The target is a DUF7508 domain-containing protein from a Chloroflexota bacterium.

Target sequence: MPIRKPWIQPSEDSIRAIPAVVGVYEIADAEGNLLYIGQAGGREPFGLRTRIALHFGGADPNSVLRERAAQFRWEANQQYTTKRLEMLMQFQRDEGLEWPPAHTAGDWRDTPQLGRLRRSESTRRSSG

Starting antibody Fv, with the heavy (H:) and light (L:) chains each numbered sequentially: VH: EVQLVQSGAEVKKPGESLKISCKGSGYSHYLNLAGWVRQMPGKGLEWMGLIELDDSLTEYSPSFQGQVTISADKSITTAYLQWSSLKASDTAMYYCARRMFRGLSDSGSWGQGTLVTVSS VL: DIVMTQTPLSSPVTLGQPASISCRSSQSLLGDDGFILLSWLQQRPGQPPRLLIYEASNRKSGVPDRFSGSGAGTDFTLKISRVEAEDVGVYYCMQNYDSNYTFGGGTKVEIK

Predicted structure:
């Protein structure tokens, strides 16, 4: 289930407009291709705001996000873990059981168990 | 790398107010978070809370909520720790530290410390 | 709160010998992005804490390679392969999994 909102361009103003709440977010390249499906929970300092800001600060350890991240959108959601897993499952249904490219990039590994969906052993990746 | 420079040592009496500072330099774009840590004499480290300097958003550790005020001045990249009425039990070393984020390598800088002594 | 339990409380070592410090967290420190959100700090006598190891096993730049961190889940170890005089001090584990840090109680390393 993608976030039903327009893509937002990162700027000082748009980053500061992100609320300090829990929820889910999506990162895309300039052409709208989805790169990452993330979340910010109550353990994240200042929720979605600081988590999304990390991806656009120029020092993101995730090479796909550092090099390609161009747009974002978010949804405030108290059930963020469940919502994010649903979004990842939908992506895999739509894309032939693939992960968004930043989920398996280099040193960054974010491939949670999706229950009934089984990845082939050839798509399983180690951190860096 | 972020460098943190704290204000000098303070000697105060119970009931006095105090505001100590932590000036940062070299902060990365969008991520300006600082925290305060107490170390009582002969004791370990205790996290007090953190602040996002640009908007002055704060999150306090529960044991320090209502006991101190954390504030900031973005224009000089400075965080503050403030007491309205000091107690002898506030005698401690106070450090500021940059809040570490996952994936921001080498970002965990600490200030040199500010010794606060509260005695009659 | 995530409780960090650190052992030993004191580690007297002969110069040039190894030291090993253990830290246990009350819950997993594995983030949703695969990072292990555990750090090690060194506090030399009369000095502020400084970061030695981040994300369980990564040395901060400028930290000598005699320091190494390991562990996963809830059990973590800091090792000093050959203790030098400058390594005297108190070592803390710390979690940055939560907004608010919690610290282990500290391990004093000293030359006997």
């Amino acid at each position: 289930m993608p976030i039903r909102k327009p893509w937002i361009q990162p700027s000082e103003d748009s980053i500061r407009a992100i609320p300090a709440v829990v929820g889910v977010y999506e990162i895309a390249d300039a052409e709208g291709n989805l790169l990452y499906i993330g979340q910010a929970g109550g353990r994240e300092p200042f929720g979605l705001r600081t988590r999304i800001a990390l991806h656009f600060g120029g020092a993101d350890p995730n090479s796909v996000l550092r090099e390609r991240a161009a747009q974002f959108r978010w949804e405030a959601n108290q059930q963020y873990t469940t919502k994010r897993l649903e979004m990842l499952m939908q992506f895999q249904r739509d894309e032939g059981l693939e992960w968004p490219p930043a989920h398996t990039a280099g040193d960054w590994r974010d491939t949670p168990q999706l229950g009934r969906l089984r990845r082939s052993e050839s798509t399983r990746r180690s951190s860096g | 790398e972020v460098q943190l420079v704290q204000s000098g040592a303070e000697v105060k009496k119970p009931g006095e107010s105090l505001k100590i500072s932590c000036k940062g330099s070299g902060y990365s774009h969008y991520l300006n978070l600082a925290g305060w840590v107490r170390q009582m004499p002969g004791k370990g480290l205790e996290w007090m809370g953190l602040i996002e300097l640009d908007d002055s958003l704060t999150e306090y550790s529960p044991s320090f909520q209502g006991q101190v005020t954390i504030s900031a001045d973005k224009s000089i990249t400075t965080a503050y720790l403030q007491w309205s009425s000091l107690k002898a039990s506030d005698t401690a070393m106070y450090y500021c530290a940059r809040r570490m984020f996952r994936g921001l390598s080498d970002s965990g800088s600490w200030g040199q410390g500010t010794l606060v002594t509260v005695s009659s | 709160d995530i409780v960090m339990t650190q052992t030993p409380l004191s580690s007297p070592v002969t110069l040039g010998q190894p030291a090993s410090i253990s830290c246990r967290s009350s819950q997993s420190l594995l983030g949703d992005d695969g990072f292990i959100l555990l750090s090690w700090l060194q506090q030399r006598p009369g000095q502020p804490p400084r970061l030695l190891i981040y994300e369980a096993s990564n040395r901060k730049s400028g930290v000598p390679d005699r320091f190494s961190g390991s562990g996963a889940g809830t059990d973590f170890t800091l090792k000093i392969s050959r203790v030098e005089a400058e390594d005297v001090g108190v070592y803390y584990c710390m979690q940055n999994y939560d907004s608010n840090y919690t610290f282990g109680g500290g391990t004093k390393v000293e030359i006997k």

Nothing here was measured in the lab: the structures and the effects on binding are all a model's predictions.

Step 1 combined H:L104V in CDR-H3 with L:D33W in CDR-L1, and the pair was predicted to destabilize binding. In the starting design, H:L104 rested against the target's L54 and A59 (target residues carry no prefix), while L:D33 formed a salt bridge with R51 and touched W108. The variant could not be placed reliably on the target, so its contacts are unknown. Valine has less reach than leucine, and tryptophan has no charge to offer an arginine, so either swap could have been responsible.

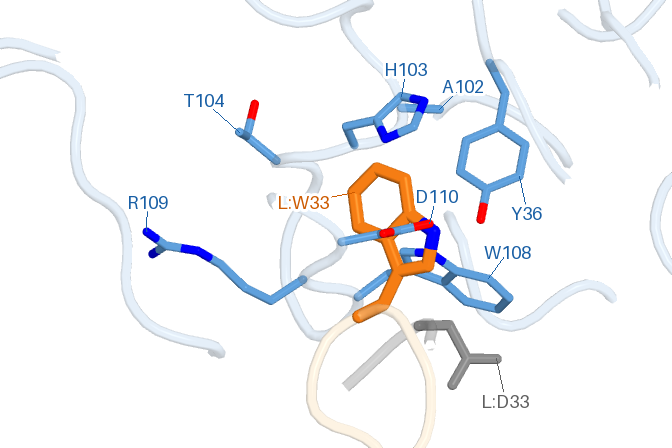
L:D33W laid onto the earlier design's pose near Y36, W108 and R109, with the old side chain in gray, the new one in orange and target residues in blue. Dashes in these pictures mark polar contacts in a single prediction; a bond that most other predictions lack is treated as absent in the text.

Step 2 modified the starting design through H:Y30T in CDR-H1 and H:D54E in CDR-H2, and its predicted affinity fell. The tyrosine had lain across S11, E12, I15 and F56, and the aspartate had held R16 through a salt bridge and a backbone hydrogen bond. Again, no trustworthy pose emerged. Glutamate keeps the charge whereas threonine gives up a whole ring, which makes H:Y30T the likelier suspect, though this step could not separate them.

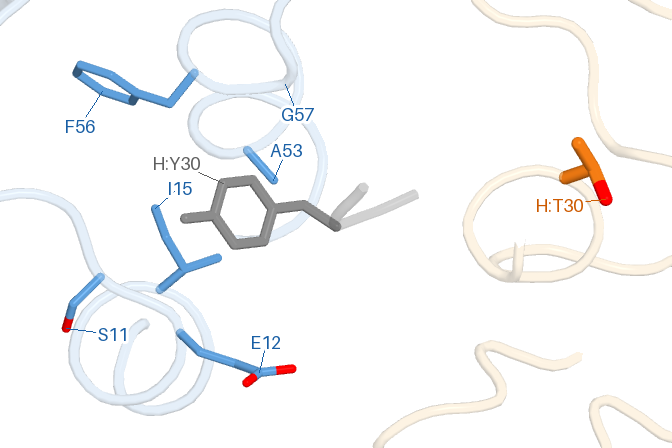
H:Y30T laid onto the earlier design's pose, beside S11, E12, I15 and F56.

Step 3 tried H:Y30M alone, and in silico its affinity declined relative to the current lead, still the starting design. Where the methionine would sit remained uncertain. It is sizeable and hydrophobic but also flexible, so the result suggests that the patch around I15 and F56 prefers the broad, rigid face of tyrosine.

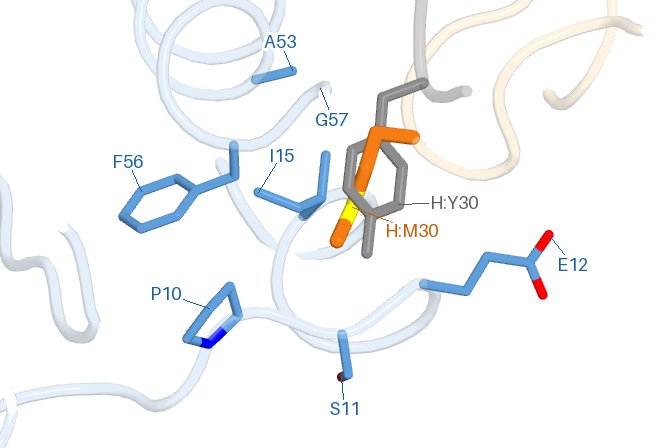
H:Y30M with the target's P10, S11, E12, I15 and F56.

The swap in step 4 was H:E52F in CDR-H2, and the computed verdict was strongly stabilizing for binding. Glutamate had leaned only on F46, whereas phenylalanine reached R49 and T50 as well. Nearby, H:D55 settled against R16, and H:D54 lost its salt bridge to that arginine.

F46 was already flanked by H:L33, H:L50 and H:L57. A carboxylate is costly to strip of water in such greasy company, and an aromatic ring probably completed the hydrophobic cluster. This variant became the current lead.

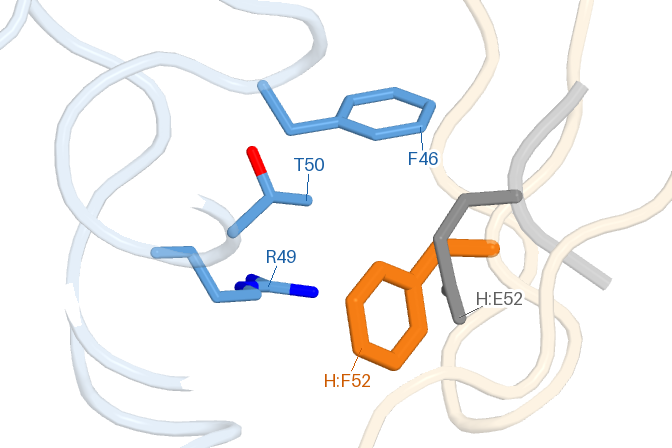
H:E52F beside F46, R49 and T50.

With H:F52D and H:G103R in step 5, modelled affinity fell sharply. The aspartate still touched F46 and made a salt bridge with R49, but no longer reached T50. In CDR-H3, glycine had only grazed A59 and P61. The arginine replacing it lay against L54, hydrogen-bonded to the target's H55 and paired with D60, but it also came close to the positive charge of R51. H:L31 lost its contact with L54.

The new polar contacts apparently could not make up for the missing ring, the repulsion or both, a reminder that extra salt bridges need not improve a design.

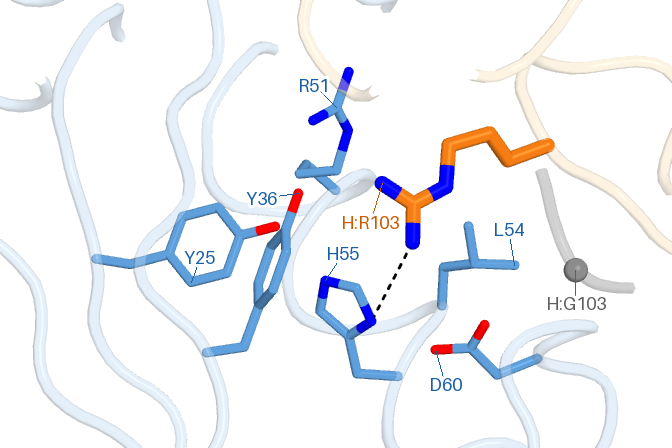
H:G103R near R51, L54, H55 and D60, with the old binder laid onto the new pose.

In step 6, the computed affinity of the H:D55M variant dropped far below that of the current lead. This CDR-H2 aspartate had rested against R16 while forming a salt bridge with R49. The methionine variant gave no dependable pose, but a plausible reading is that a spot between these arginines needs a negative charge.

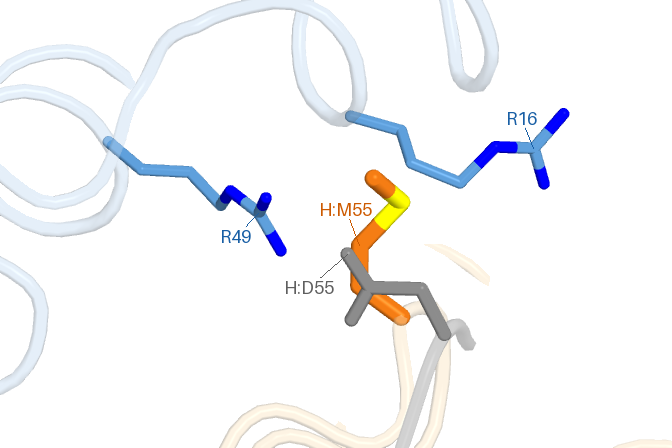
H:D55M laid onto the earlier design's pose, with R16 and R49.

Step 7 paired H:R99Y in CDR-H3 with L:S99W in CDR-L3, a change predicted to be neutral for binding. Tyrosine pressed on P45, which the arginine had only brushed. Tryptophan kept serine's backbone-to-backbone hydrogen bond with R43 and its contact with P45, and spread over R43 and E44 too. H:L33 and H:L50 also picked up P45. The contacts do not explain why this extra packing brought no gain, and neither swap was kept.

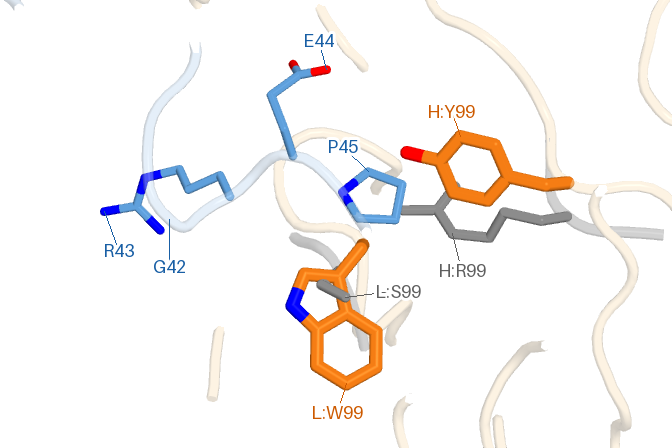
L:S99W and H:R99Y around R43, E44 and P45.

Step 8 altered CDR-H3 through H:F101L and H:S105E, and predicted affinity rose. Phenylalanine had sat against T50 and L54, while the smaller leucine only skimmed P45 and T50. Neither serine nor glutamate at H:105 held a steady contact, though elsewhere H:L50 gained one with P45.

These contacts offer no clear reason for the improvement. The loop may have fitted more comfortably, or an added negative charge may have suited this arginine-rich site. Both swaps entered the current lead, with the credit undivided.

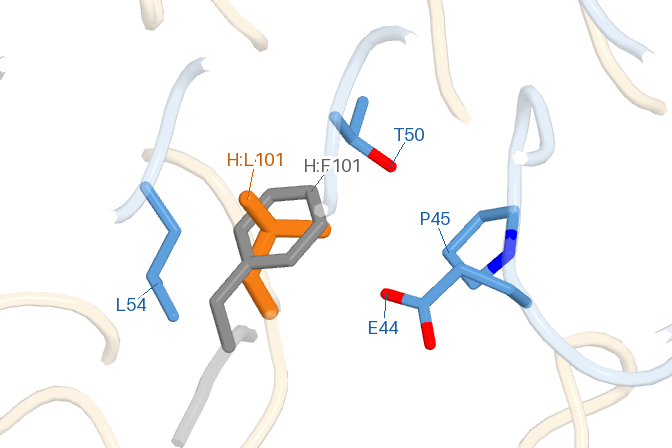
H:F101L with E44, P45, T50 and L54.

Step 9 brought L:G31D and L:I36T into CDR-L1, and in silico, affinity declined steeply. Neither position had a steady hold on the target before or after, but contacts changed elsewhere. L:D32 lost its packing against Q39 and its salt bridge with R51. Meanwhile L:D33 paired with R84, H:H29 met G57 and H:R99 met P45. The damage was probably indirect: glycine permits unusual backbone turns and isoleucine can brace a loop, so replacing them may have reshaped CDR-L1.

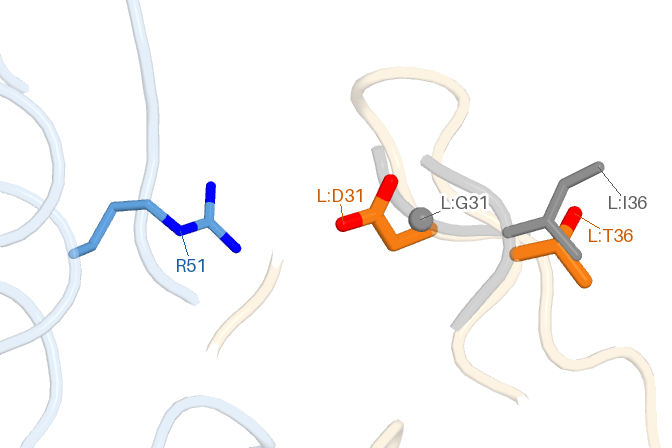
L:G31D and L:I36T shown with R51.

For step 10, the swaps were H:Y30V and, in CDR-L2, L:E55R, and the prediction was weaker binding. In the current lead, H:Y30 covered P10, S11, E12, I15 and F56, whereas valine made only glancing contact with I15, A53, F56 and G57. The new arginine sat more firmly against P61 than glutamate had, and H:L104 lost A59. The swaps were not tested apart, but the result fits steps 2 and 3, where removing the tyrosine also went with a setback.

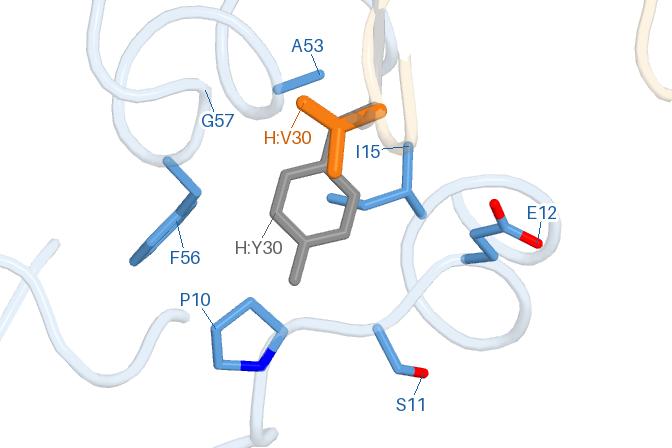
H:Y30V beside P10, S11, E12, I15 and F56.

Step 11 changed the binder through L:G31D alone, and its expected affinity fell. The position still made no lasting contact, while L:D33 gained a hydrogen bond to Y36 and, once more, a salt bridge with R84. Replacing this glycine was therefore unfavorable by itself, perhaps by redirecting the loop. The drop was smaller than in step 9, suggesting that L:I36T had added harm there.

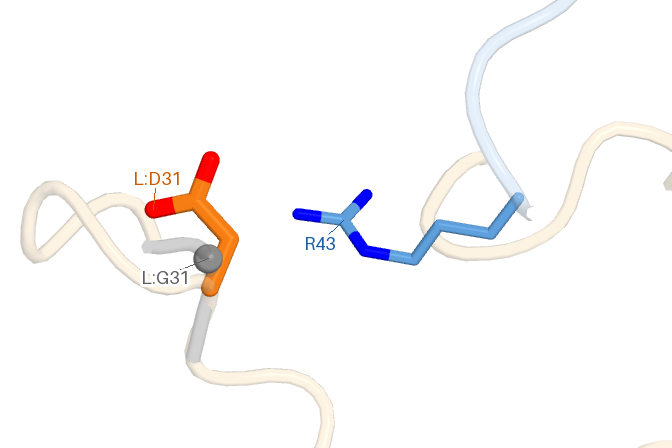
L:G31D shown with R43.

In step 12, the variant carrying H:R99P and L:D33E improved on the current lead in computed affinity. By this point L:D33 was only brushing Y36, R51, R109 and D110. Glutamate, longer by one carbon, made a salt bridge with R51. At H:99, a faint contact with A59 gave way to a proline with no steady partner. Elsewhere, H:F52 lost T50, L:D32 stopped packing against Q39, and the framework residue H:K74 no longer sat near the like charge of R16.

Better reach to R51 is an appealing explanation, but proline may also have helped by stiffening CDR-H3 or removing a positive charge. Both swaps were carried forward.

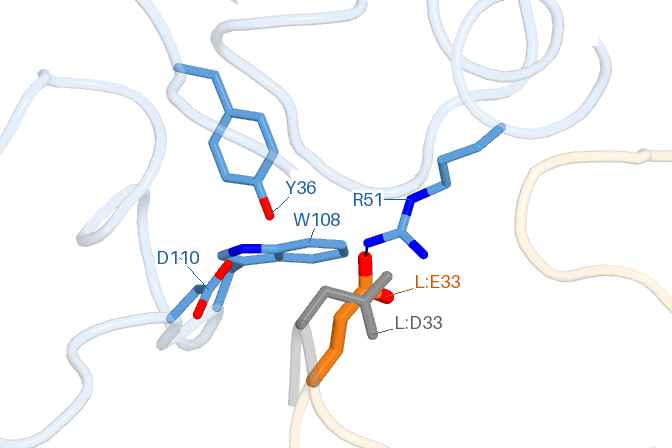
L:D33E among Y36, R51, W108 and D110.

Step 13 made a single swap in CDR-L3, L:Y97F, and the modelled effect on binding was neutral. Tyrosine had both lain against R43 and hydrogen-bonded to it, and phenylalanine kept only the packing. The hydroxyl thus seemed dispensable with the ring in place. The current lead stayed as it was.

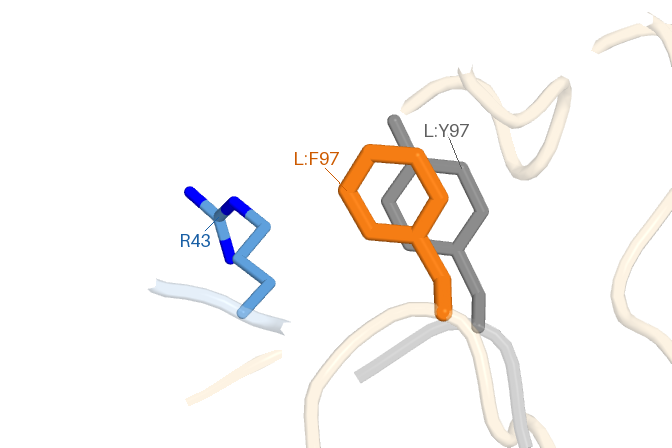
L:Y97F next to R43.

Step 14 introduced H:F52L and H:R102N, and predicted affinity held steady. Leucine contacted F46 and R49 just as phenylalanine had, while asparagine in CDR-H3 traded the arginine's contact with W108 for one with P61. L:E33 gained a backbone hydrogen bond with R109, and L:F35 reached D107. Against that, H:Y30 lost P10, H:D55 lost R16, and H:K74 gave up a salt bridge with E12 and again sat near R16.

Neither swap was kept. Unless they offset each other, the result suggests that hydrophobic character matters more than aromaticity at H:52.

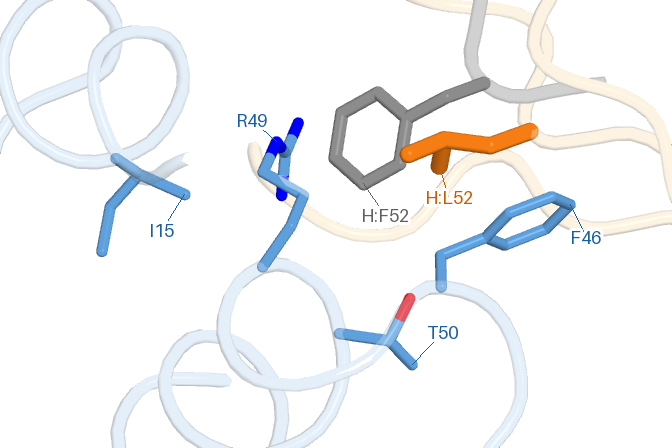
H:F52L with I15, F46, R49 and T50.

Step 15 combined H:R102F with L:Y97F, and in silico, affinity was on par with the current lead. H:F102 kept the contact with W108 and added one with R51. L:F97 stayed against R43, this time with a backbone hydrogen bond. Since L:Y97F alone had made little difference, H:102 appeared tolerant too, and the variant was not adopted.

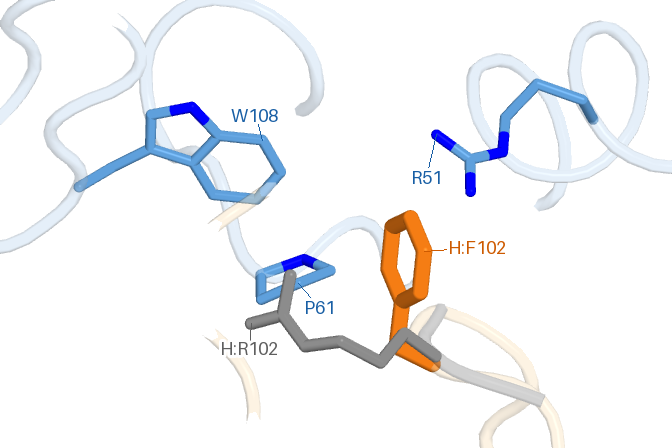
H:R102F near R51, P61 and W108.

The best design overall was the one from step 12, carrying H:E52F, H:R99P, H:F101L, H:S105E and L:D33E. It was predicted to bind far better than the start, and its interface was modelled with confidence.

Final sequence: VH: EVQLVQSGAEVKKPGESLKISCKGSGYSHYLNLAGWVRQMPGKGLEWMGLIFLDDSLTEYSPSFQGQVTISADKSITTAYLQWSSLKASDTAMYYCARPMLRGLEDSGSWGQGTLVTVSS VL: DIVMTQTPLSSPVTLGQPASISCRSSQSLLGDEGFILLSWLQQRPGQPPRLLIYEASNRKSGVPDRFSGSGAGTDFTLKISRVEAEDVGVYYCMQNYDSNYTFGGGTKVEIK

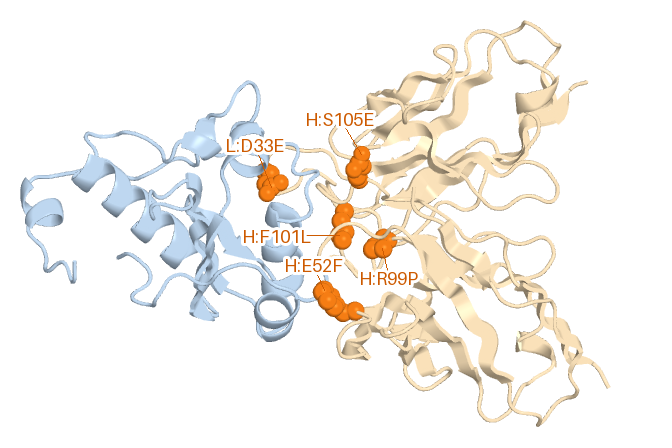
The whole final complex, with the target in pale blue, the binder in pale orange and the side chains that differ from the start as orange spheres.

What the predictions favor against this target is a hydrophobic center with acidic residues around it. The center is F46, enclosed by H:L33, H:L50, H:L57 and a nonpolar side chain at H:52, either phenylalanine or probably leucine, with H:E59 hydrogen-bonding to the F46 backbone. Alongside it, tyrosine at H:30 covers the patch around I15 and F56, and every variant that replaced it fared worse.

Among the target's arginines, the predictions favor aspartate at H:55 for R49 and, with less certainty, glutamate at L:33 for R51. R43 is met by the backbone of L:99 and a ring at L:97, where tyrosine and phenylalanine did about equally well. In CDR-H3, H:P99, H:L101 and H:E105 belong to the favored combination, though none was tested alone, and H:102 seems to accept quite different side chains.

The predicted pitfalls are an acid at H:52 beside F46, loss of the charge at H:55, loss of the ring at H:30, and aspartate in place of L:G31. Arginine at H:103 near R51 and threonine at L:36 also deserve caution, although each was tried only alongside another swap.